# Fitting a minibinder to a Leptospira regulatory protein

How do you cover a greasy surface while satisfying the histidine within it and the charges around it? That is the problem this site, on a predicted sensory transduction regulatory protein from Leptospira, poses for a 66-residue minibinder.

Target: MKDILIVEDNAIVAIHLRMFLEINGYKVVGKFAKGLEAISFIESRIPDLILMDIMLDDEINGIDIVRMIRAFTQVPVIFMSALTDQETFDQLEKLSNIKLAKKPFVEDTLLQMIQSVTNS

Starting binder: QRTYRILFEYYDEDFNTVFVLVKDEDDEIFIFMYRNGKEYKYPYDDLPDDDKEDLEEAYKEFQQEQ

Here is the predicted structure of the unmutated complex.
């Protein structure tokens, strides 16, 4: 129904997140650990929502990825983060059409956030 | 009554969930997830192929750390 892309570098966490989303009626159309692979996918197919880890074990982080894709899409992004310092928060404020999900997730709170950005 | 051998376990801090890969007496593999006092059971064979590959790699890395 709604197509979700996951960008997360921990394989087990990414699998768990896919299982959680699919059990709740969402379709995971891609799961990427690397930012440039995720960007390539988004260029070919824009999902309904991106779940984006801010911290990736990669040359670019989740904020960099969103900066790059905003050149061609306003797809909603939910960033996933355990703790955000002021510098990171200031960077997020400059981005359009984003929300922040604080880790650890409360299932119902995460689902409500996903629903809020996918139903409009 | 079934018995399971634990292959590896991982604490997923993002969901406060213990993720456990197990093998039963018939060599079938399952995923158990424990969160908020609940148990969720998921057959490994129902996973997409890319998830199976990622779990196999994670298990190999776990074995190398032993």
């Amino acid at each position: 129904m709604k197509d979700i892309l996951i960008v997360e570098d921990n394989a087990i966490v990414a699998i768990h997140l896919r299982m959680f989303l699919e059990i709740n009626g969402y379709k995971v159309v891609g799961k990427f650990a690397k930012g440039l692979e995720a960007i390539s996918f988004i260029e070919s197919r824009i999902p309904d929502l991106i779940l984006m880890d801010i911290m990736l074990d990669d040359e670019i982080n989740g904020i960099d990825i969103v900066r790059m894709i905003r050149a061609f899409t306003q797809v909603p992004v939910i960033f996933m983060s355990a703790l955000t310092d002021q510098e990171t928060f200031d960077q997020l404020e400059k981005l359009s059409n984003i929300k922040l999900a604080k880790k650890p997730f409360v299932e119902d709170t995460l689902l409500q956030m996903i629903q809020s950005v996918t139903n409009s | 009554q079934r018995t399971y051998r634990i292959l590896f376990e991982y604490y997923d801090e993002d969901f406060n969930t213990v993720f456990v890969l197990v093998k039963d007496e018939d060599d079938e593999i399952f995923i158990f997830m424990y969160r908020n006092g609940k148990e969720y059971k998921y057959p490994y064979d129902d996973l997409p192929d890319d998830d199976k590959e990622d779990l196999e790699e994670a298990y190999k890395e776990f074995q190398q750390e032993q």

Every structure and outcome here is computed, not measured. Edits name binder residues, and the partners they touch belong to the target. Each variant is built from and compared with the current lead, initially the starting binder.

## The hairpin loop and the helix

Binder Asp14 forms a salt bridge with Lys103, Phe15 nestles among His16, Leu17, Phe20, Phe105 and Leu110, Arg35 engages His16 and Glu107, and Ala58 touches Ile12. Would you expect to regret ordering D14G+F15Y+R35Y+A58F?

Prediction: Probably; modelled binding gets much worse. Both salt bridges vanish, and Tyr15 misses Phe20 and Leu110, perhaps because its hydroxyl suits the greasy pocket poorly.

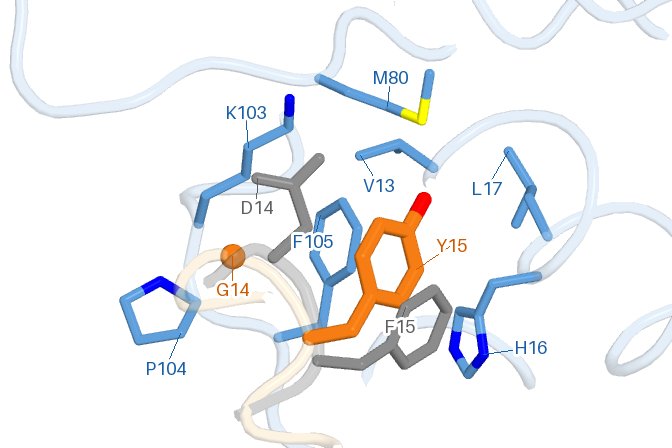
F15Y and D14G near target His16, Lys103 and Phe105, with old side chains gray, new ones orange and target residues blue. Only one of the repeated predictions is pictured each time, with dashes for its possible hydrogen bonds; a bond that most other predictions lack is treated as absent in the text.

Binder Asn16 touches Pro104, Pro48 meets Arg18, Asp51 pairs with Arg18 and Lys31, and Leu55 covers Ile15. Is N16I+P48Y+D51E+L55A a poorer predicted binder than the current lead?

Prediction: Yes, poorer. Glu51 keeps both salt bridges, but Ile16 and Ala55 lose packing, and the binder shifts, giving up hairpin hydrogen bonds. Conserving charge apparently cannot compensate.

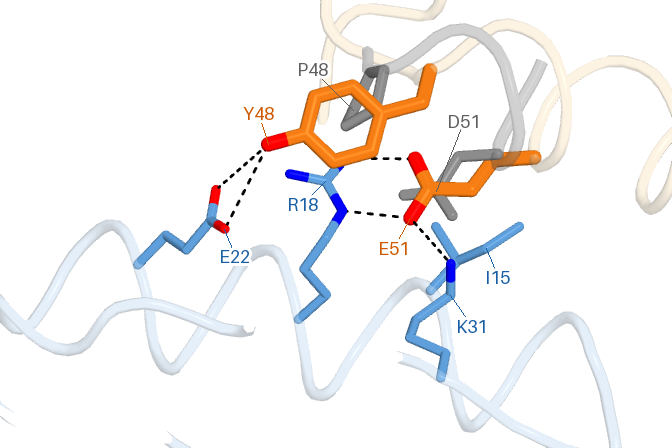
D51E and P48Y near target Arg18 and Lys31.

Binder Phe19 lies against Ile12 and His16, while Asp51 pairs with Arg18 and Lys31. How does F19G+D51N compare in predicted affinity?

Prediction: It falls far short. No reliable bound arrangement emerges, so blaming the lost ring or charge is conjecture.

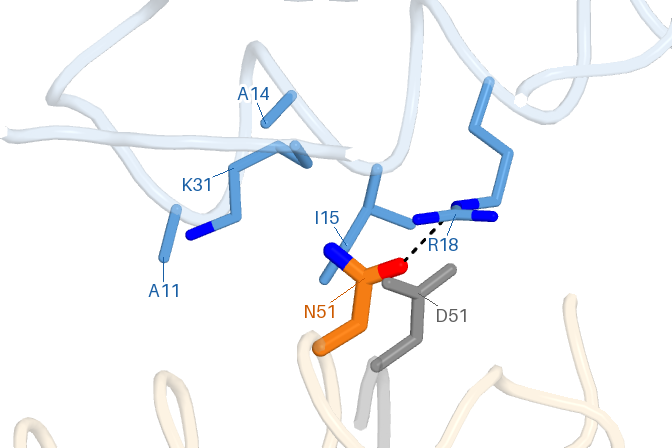
D51N near target Ile15, Arg18 and Lys31.

## Around the target's histidine

Binder Asp12 hydrogen-bonds to His16, and Glu13 grazes Pro104. Would ordering D12S+E13M bring regret?

Prediction: Probably; computed binding is much weaker. The binder's placement becomes uncertain. Serine may be too short to replace aspartate's hydrogen bond.

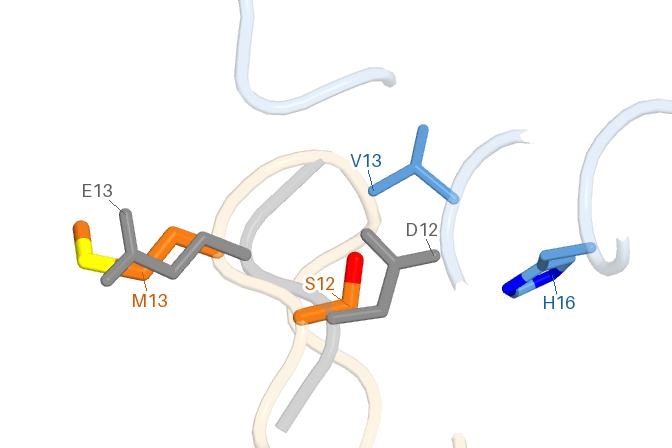
D12S and E13M near target Val13 and His16.

Binder Tyr10 hydrogen-bonds to Asn10 and covers Ile12, Asp12 and Phe15 flank His16, and Gln1 has no steady partner. Is Q1H+Y10A+D12N+F15M expected to bind more poorly?

Prediction: Yes, far more poorly. Asn12 still bonds to His16 and Met15 retains most pocket contacts, but Ala10 loses its partners and binder Arg35 releases His16. Removing tyrosine plausibly contributes.

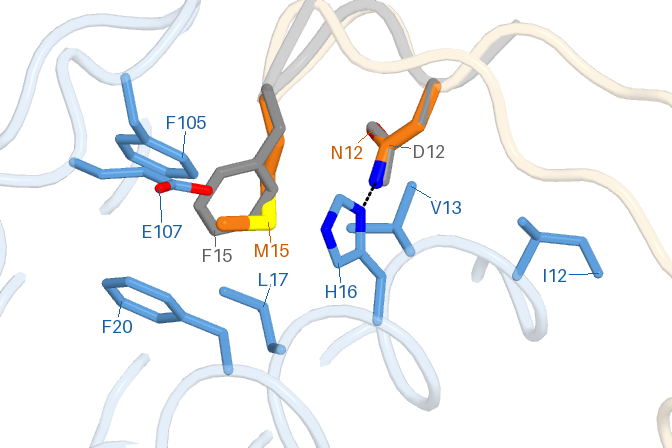
F15M and D12N near target Val13, His16 and Phe20.

Y10A+D12Q+D14E+F15M replaces the binder's partners for Asn10, His16, Lys103 and the Phe20 pocket, respectively. How does its predicted affinity compare?

Prediction: It falls well below the current lead. Without a dependable bound structure, contacts cannot explain why.

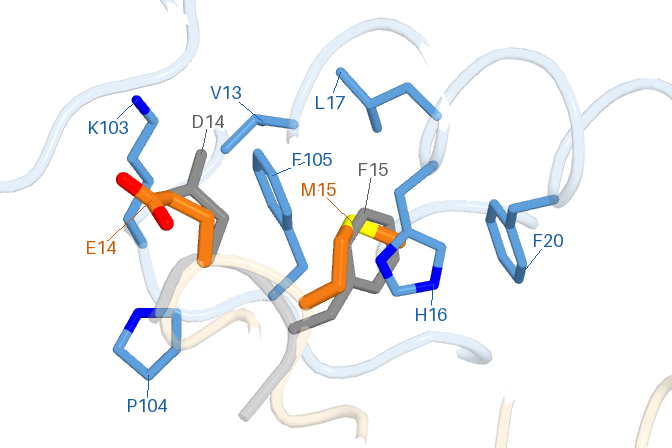
D14E and F15M near target His16, Lys103 and Phe105.

Binder Glu13 only brushes Pro104, whereas Phe15 fills the pocket. Is E13W+F15M an order to regret?

Prediction: Not really; modelled binding is about unchanged, and the current lead stays. Met15 keeps His16 and Phe20, while Trp13 lies against Ala82, Lys103 and Pro104, possibly offsetting the reduced pocket packing.

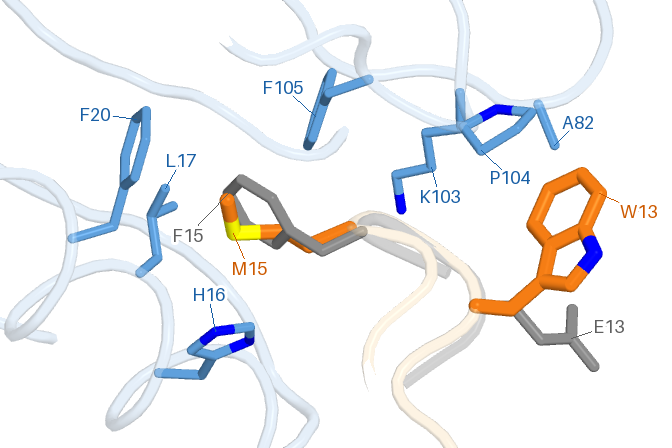
F15M and E13W near target Phe20, Ala82 and Pro104.

Binder Phe15 occupies the pocket, Asn16 touches Pro104, Met33 spans His16 and Met19, and Arg35 engages His16 and Glu107. Is F15M+N16G+M33A+R35Q a poorer predicted binder?

Prediction: Yes, much poorer. Met15 stays in the pocket, but the other new residues make little or no contact. Lost sheet packing and the missing salt bridge are likely costs.

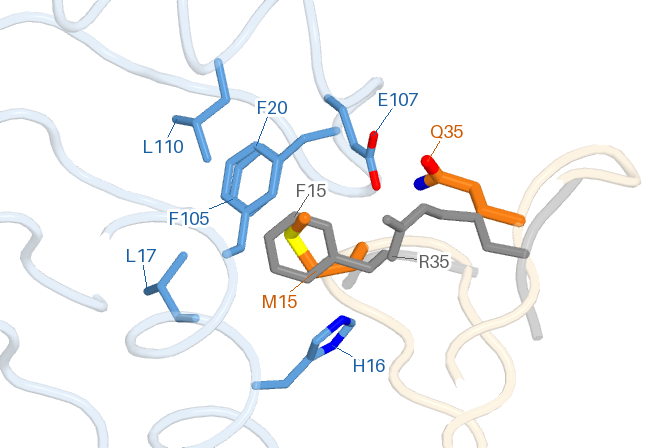
F15M and R35Q near target His16, Phe20 and Glu107.

## The hydrophobic flank

Binder Asp14 pairs with Lys103, and Leu55 rests on Ile15. Where does D14S+L55V stand in computed affinity?

Prediction: It falls short. Ser14 offers Lys103 a hydrogen bond in place of a salt bridge, and Val55 scarcely reaches Ile15. Either change could matter.

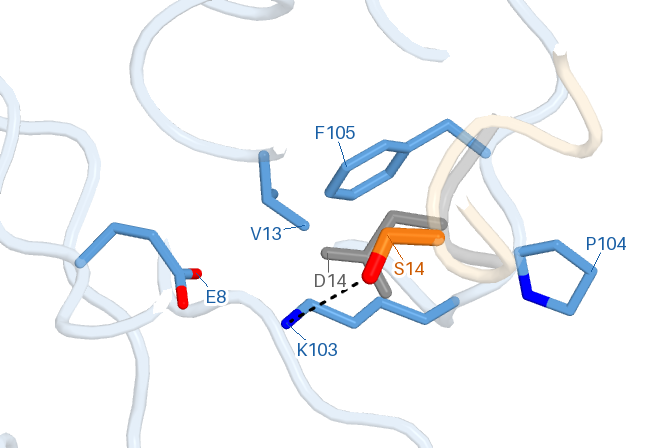
D14S near target Glu8, Lys103 and Phe105.

Binder Tyr42 covers Met19, as Leu55 does Ile15. Would you regret ordering Y42F+L55V?

Prediction: Probably; expected binding worsens. Phe42 keeps Met19 and adds Ile23, but binder Arg35 loses its bond to His16. Val55 again only skims Ile15, suggesting valine is too short.

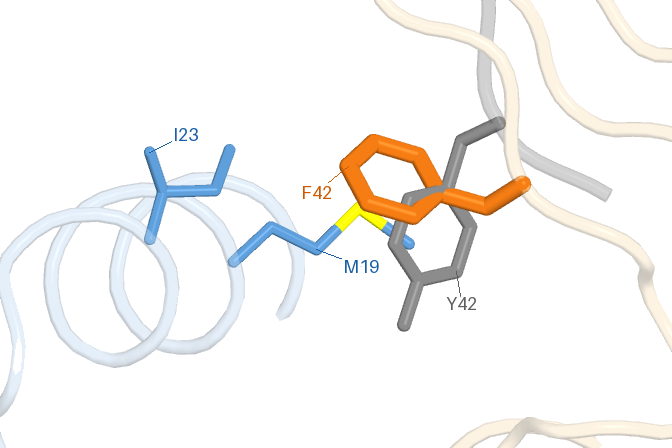
Y42F near target Met19 and Ile23.

Binder Phe8 leans on Ile12, while Glu56 has no lasting contact. Is F8M+E56M predicted to bind more poorly?

Prediction: No, better, and it becomes the current lead. Met8 still touches Ile12, and Met56 gains no partner. The contacts do not explain the improvement.

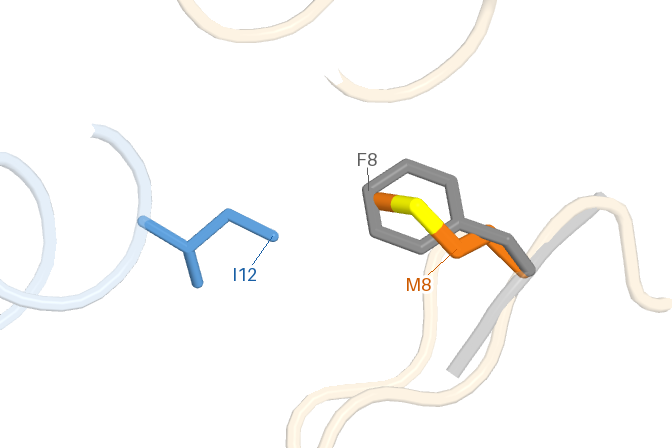
F8M beside target Ile12.

## The hairpin tip

Binder Asp14 pairs with Lys103 and Asp50 with Arg18; Tyr42 covers Met19, and Leu55 now just grazes Ile12 and Ile15. How does D14P+Y42M+D50S+L55A compare in modelled affinity?

Prediction: It falls far behind. Pro14 preserves the backbone hydrogen bond to Phe105 and Met42 still meets Met19, so the lost salt bridges are plausible culprits.

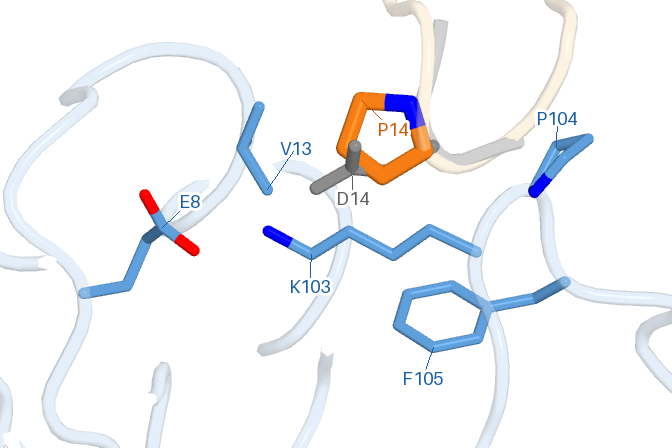
D14P near target Val13, Lys103 and Phe105.

Binder Asp14 sits between attractive Lys103 and repulsive Glu8, Met33 and Tyr42 touch Met19, and Asp54 pairs with Lys31. Would D14K+M33Q+Y42R+D54N be a regrettable order?

Prediction: Probably; computed binding drops sharply. Lys14 pairs with Glu8 and Asp53 but approaches positive Lys103. Gln33 trades Met19 for a bond to His16, and Asn54 loses the salt bridge. These costs seem to outweigh the gains.

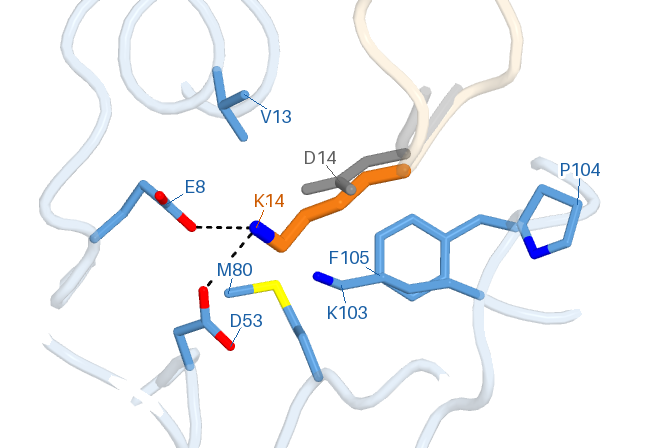
D14K near target Glu8, Asp53 and Lys103.

Binder Asp12 bonds to His16, and Asp14 pairs with Lys103. Is D12N+D14E a poorer predicted binder?

Prediction: Yes, far poorer, although both interactions survive. Longer Glu14 approaches negative Asp53 as well as Glu8, and neutral Asn12 may hold His16 less firmly.

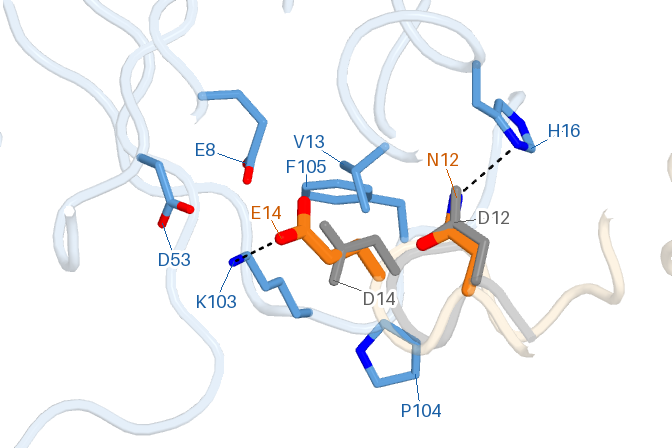
D14E and D12N near target Glu8, His16, Asp53 and Lys103.

## The sheet and the charged rim

Binder Phe19 now touches Ile12, while Asp27, Lys38 and Lys41 lack steady partners. How does F19L+D27G+K38R+K41E compare in predicted affinity?

Prediction: It outperforms the current lead and replaces it. Leu19 rests on His16, Glu41 brushes Ile23, and binder Tyr40 gains a hydrogen bond to Glu107. The sheet may settle more favorably, though no single edit can be credited.

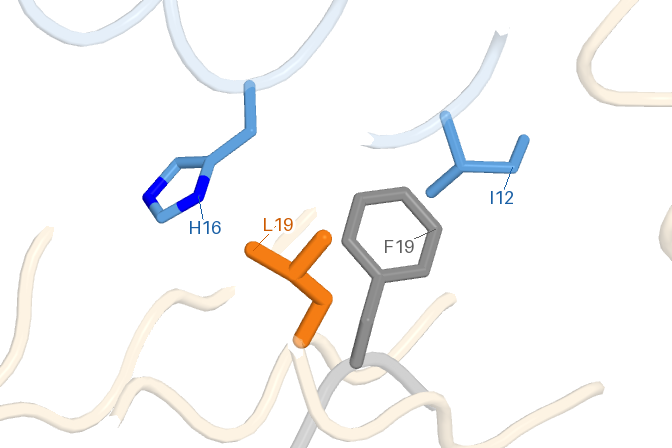
F19L near target Ile12 and His16.

Binder Pro48 touches Arg18, and Asp51 bridges Arg18 and Lys31. Would you regret ordering P48N+D51K?

Prediction: Probably; modelled binding gets much worse. Asn48 loses contact, and Lys51 pairs with Glu22 but lies against Arg18. A positive charge likely suits this basic patch poorly.

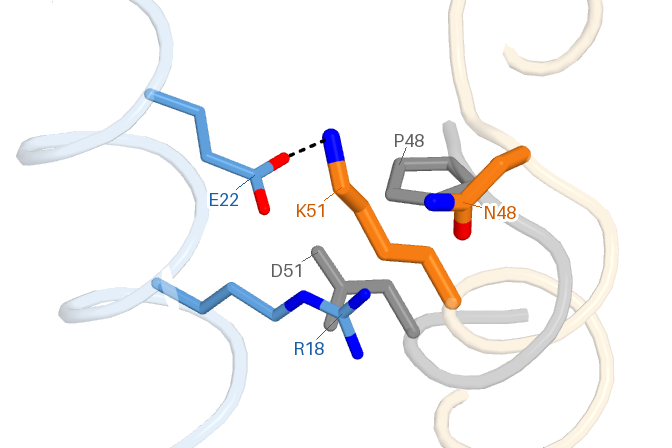
D51K and P48N near target Arg18 and Glu22, with the old binder laid onto the new pose.

## What this target wants

The best design carries F8M+F19L+D27G+K38R+K41E+E56M and is predicted to bind far better than the start, with a confidently modelled interface.

Final binder: QRTYRILMEYYDEDFNTVLVLVKDEDGEIFIFMYRNGREYEYPYDDLPDDDKEDLMEAYKEFQQEQ

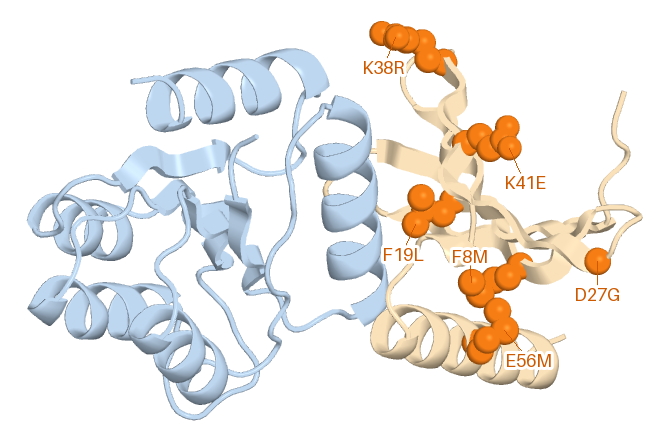
The final complex, target pale blue and binder pale orange, with side chains that differ from the start as orange spheres.

Because every variant combines edits, preferences at single positions are inferences. The predictions favor short acidic binder side chains: Asp12 at target His16, Asp14 at Lys103, and Asp51 between Arg18 and Lys31. They also favor keeping binder Arg35 opposite Glu107 and Tyr10 against Asn10 and Ile12.

For packing, they favor binder Phe15 in the hydrophobic pocket (methionine is tolerated alongside Trp13), Met33 and Tyr42 over target Met19, and a substantial nonpolar residue such as leucine at binder position 19. They argue against neutralizing, reversing or lengthening those aspartates, and against trimming binder Tyr10, Met33 or Leu55.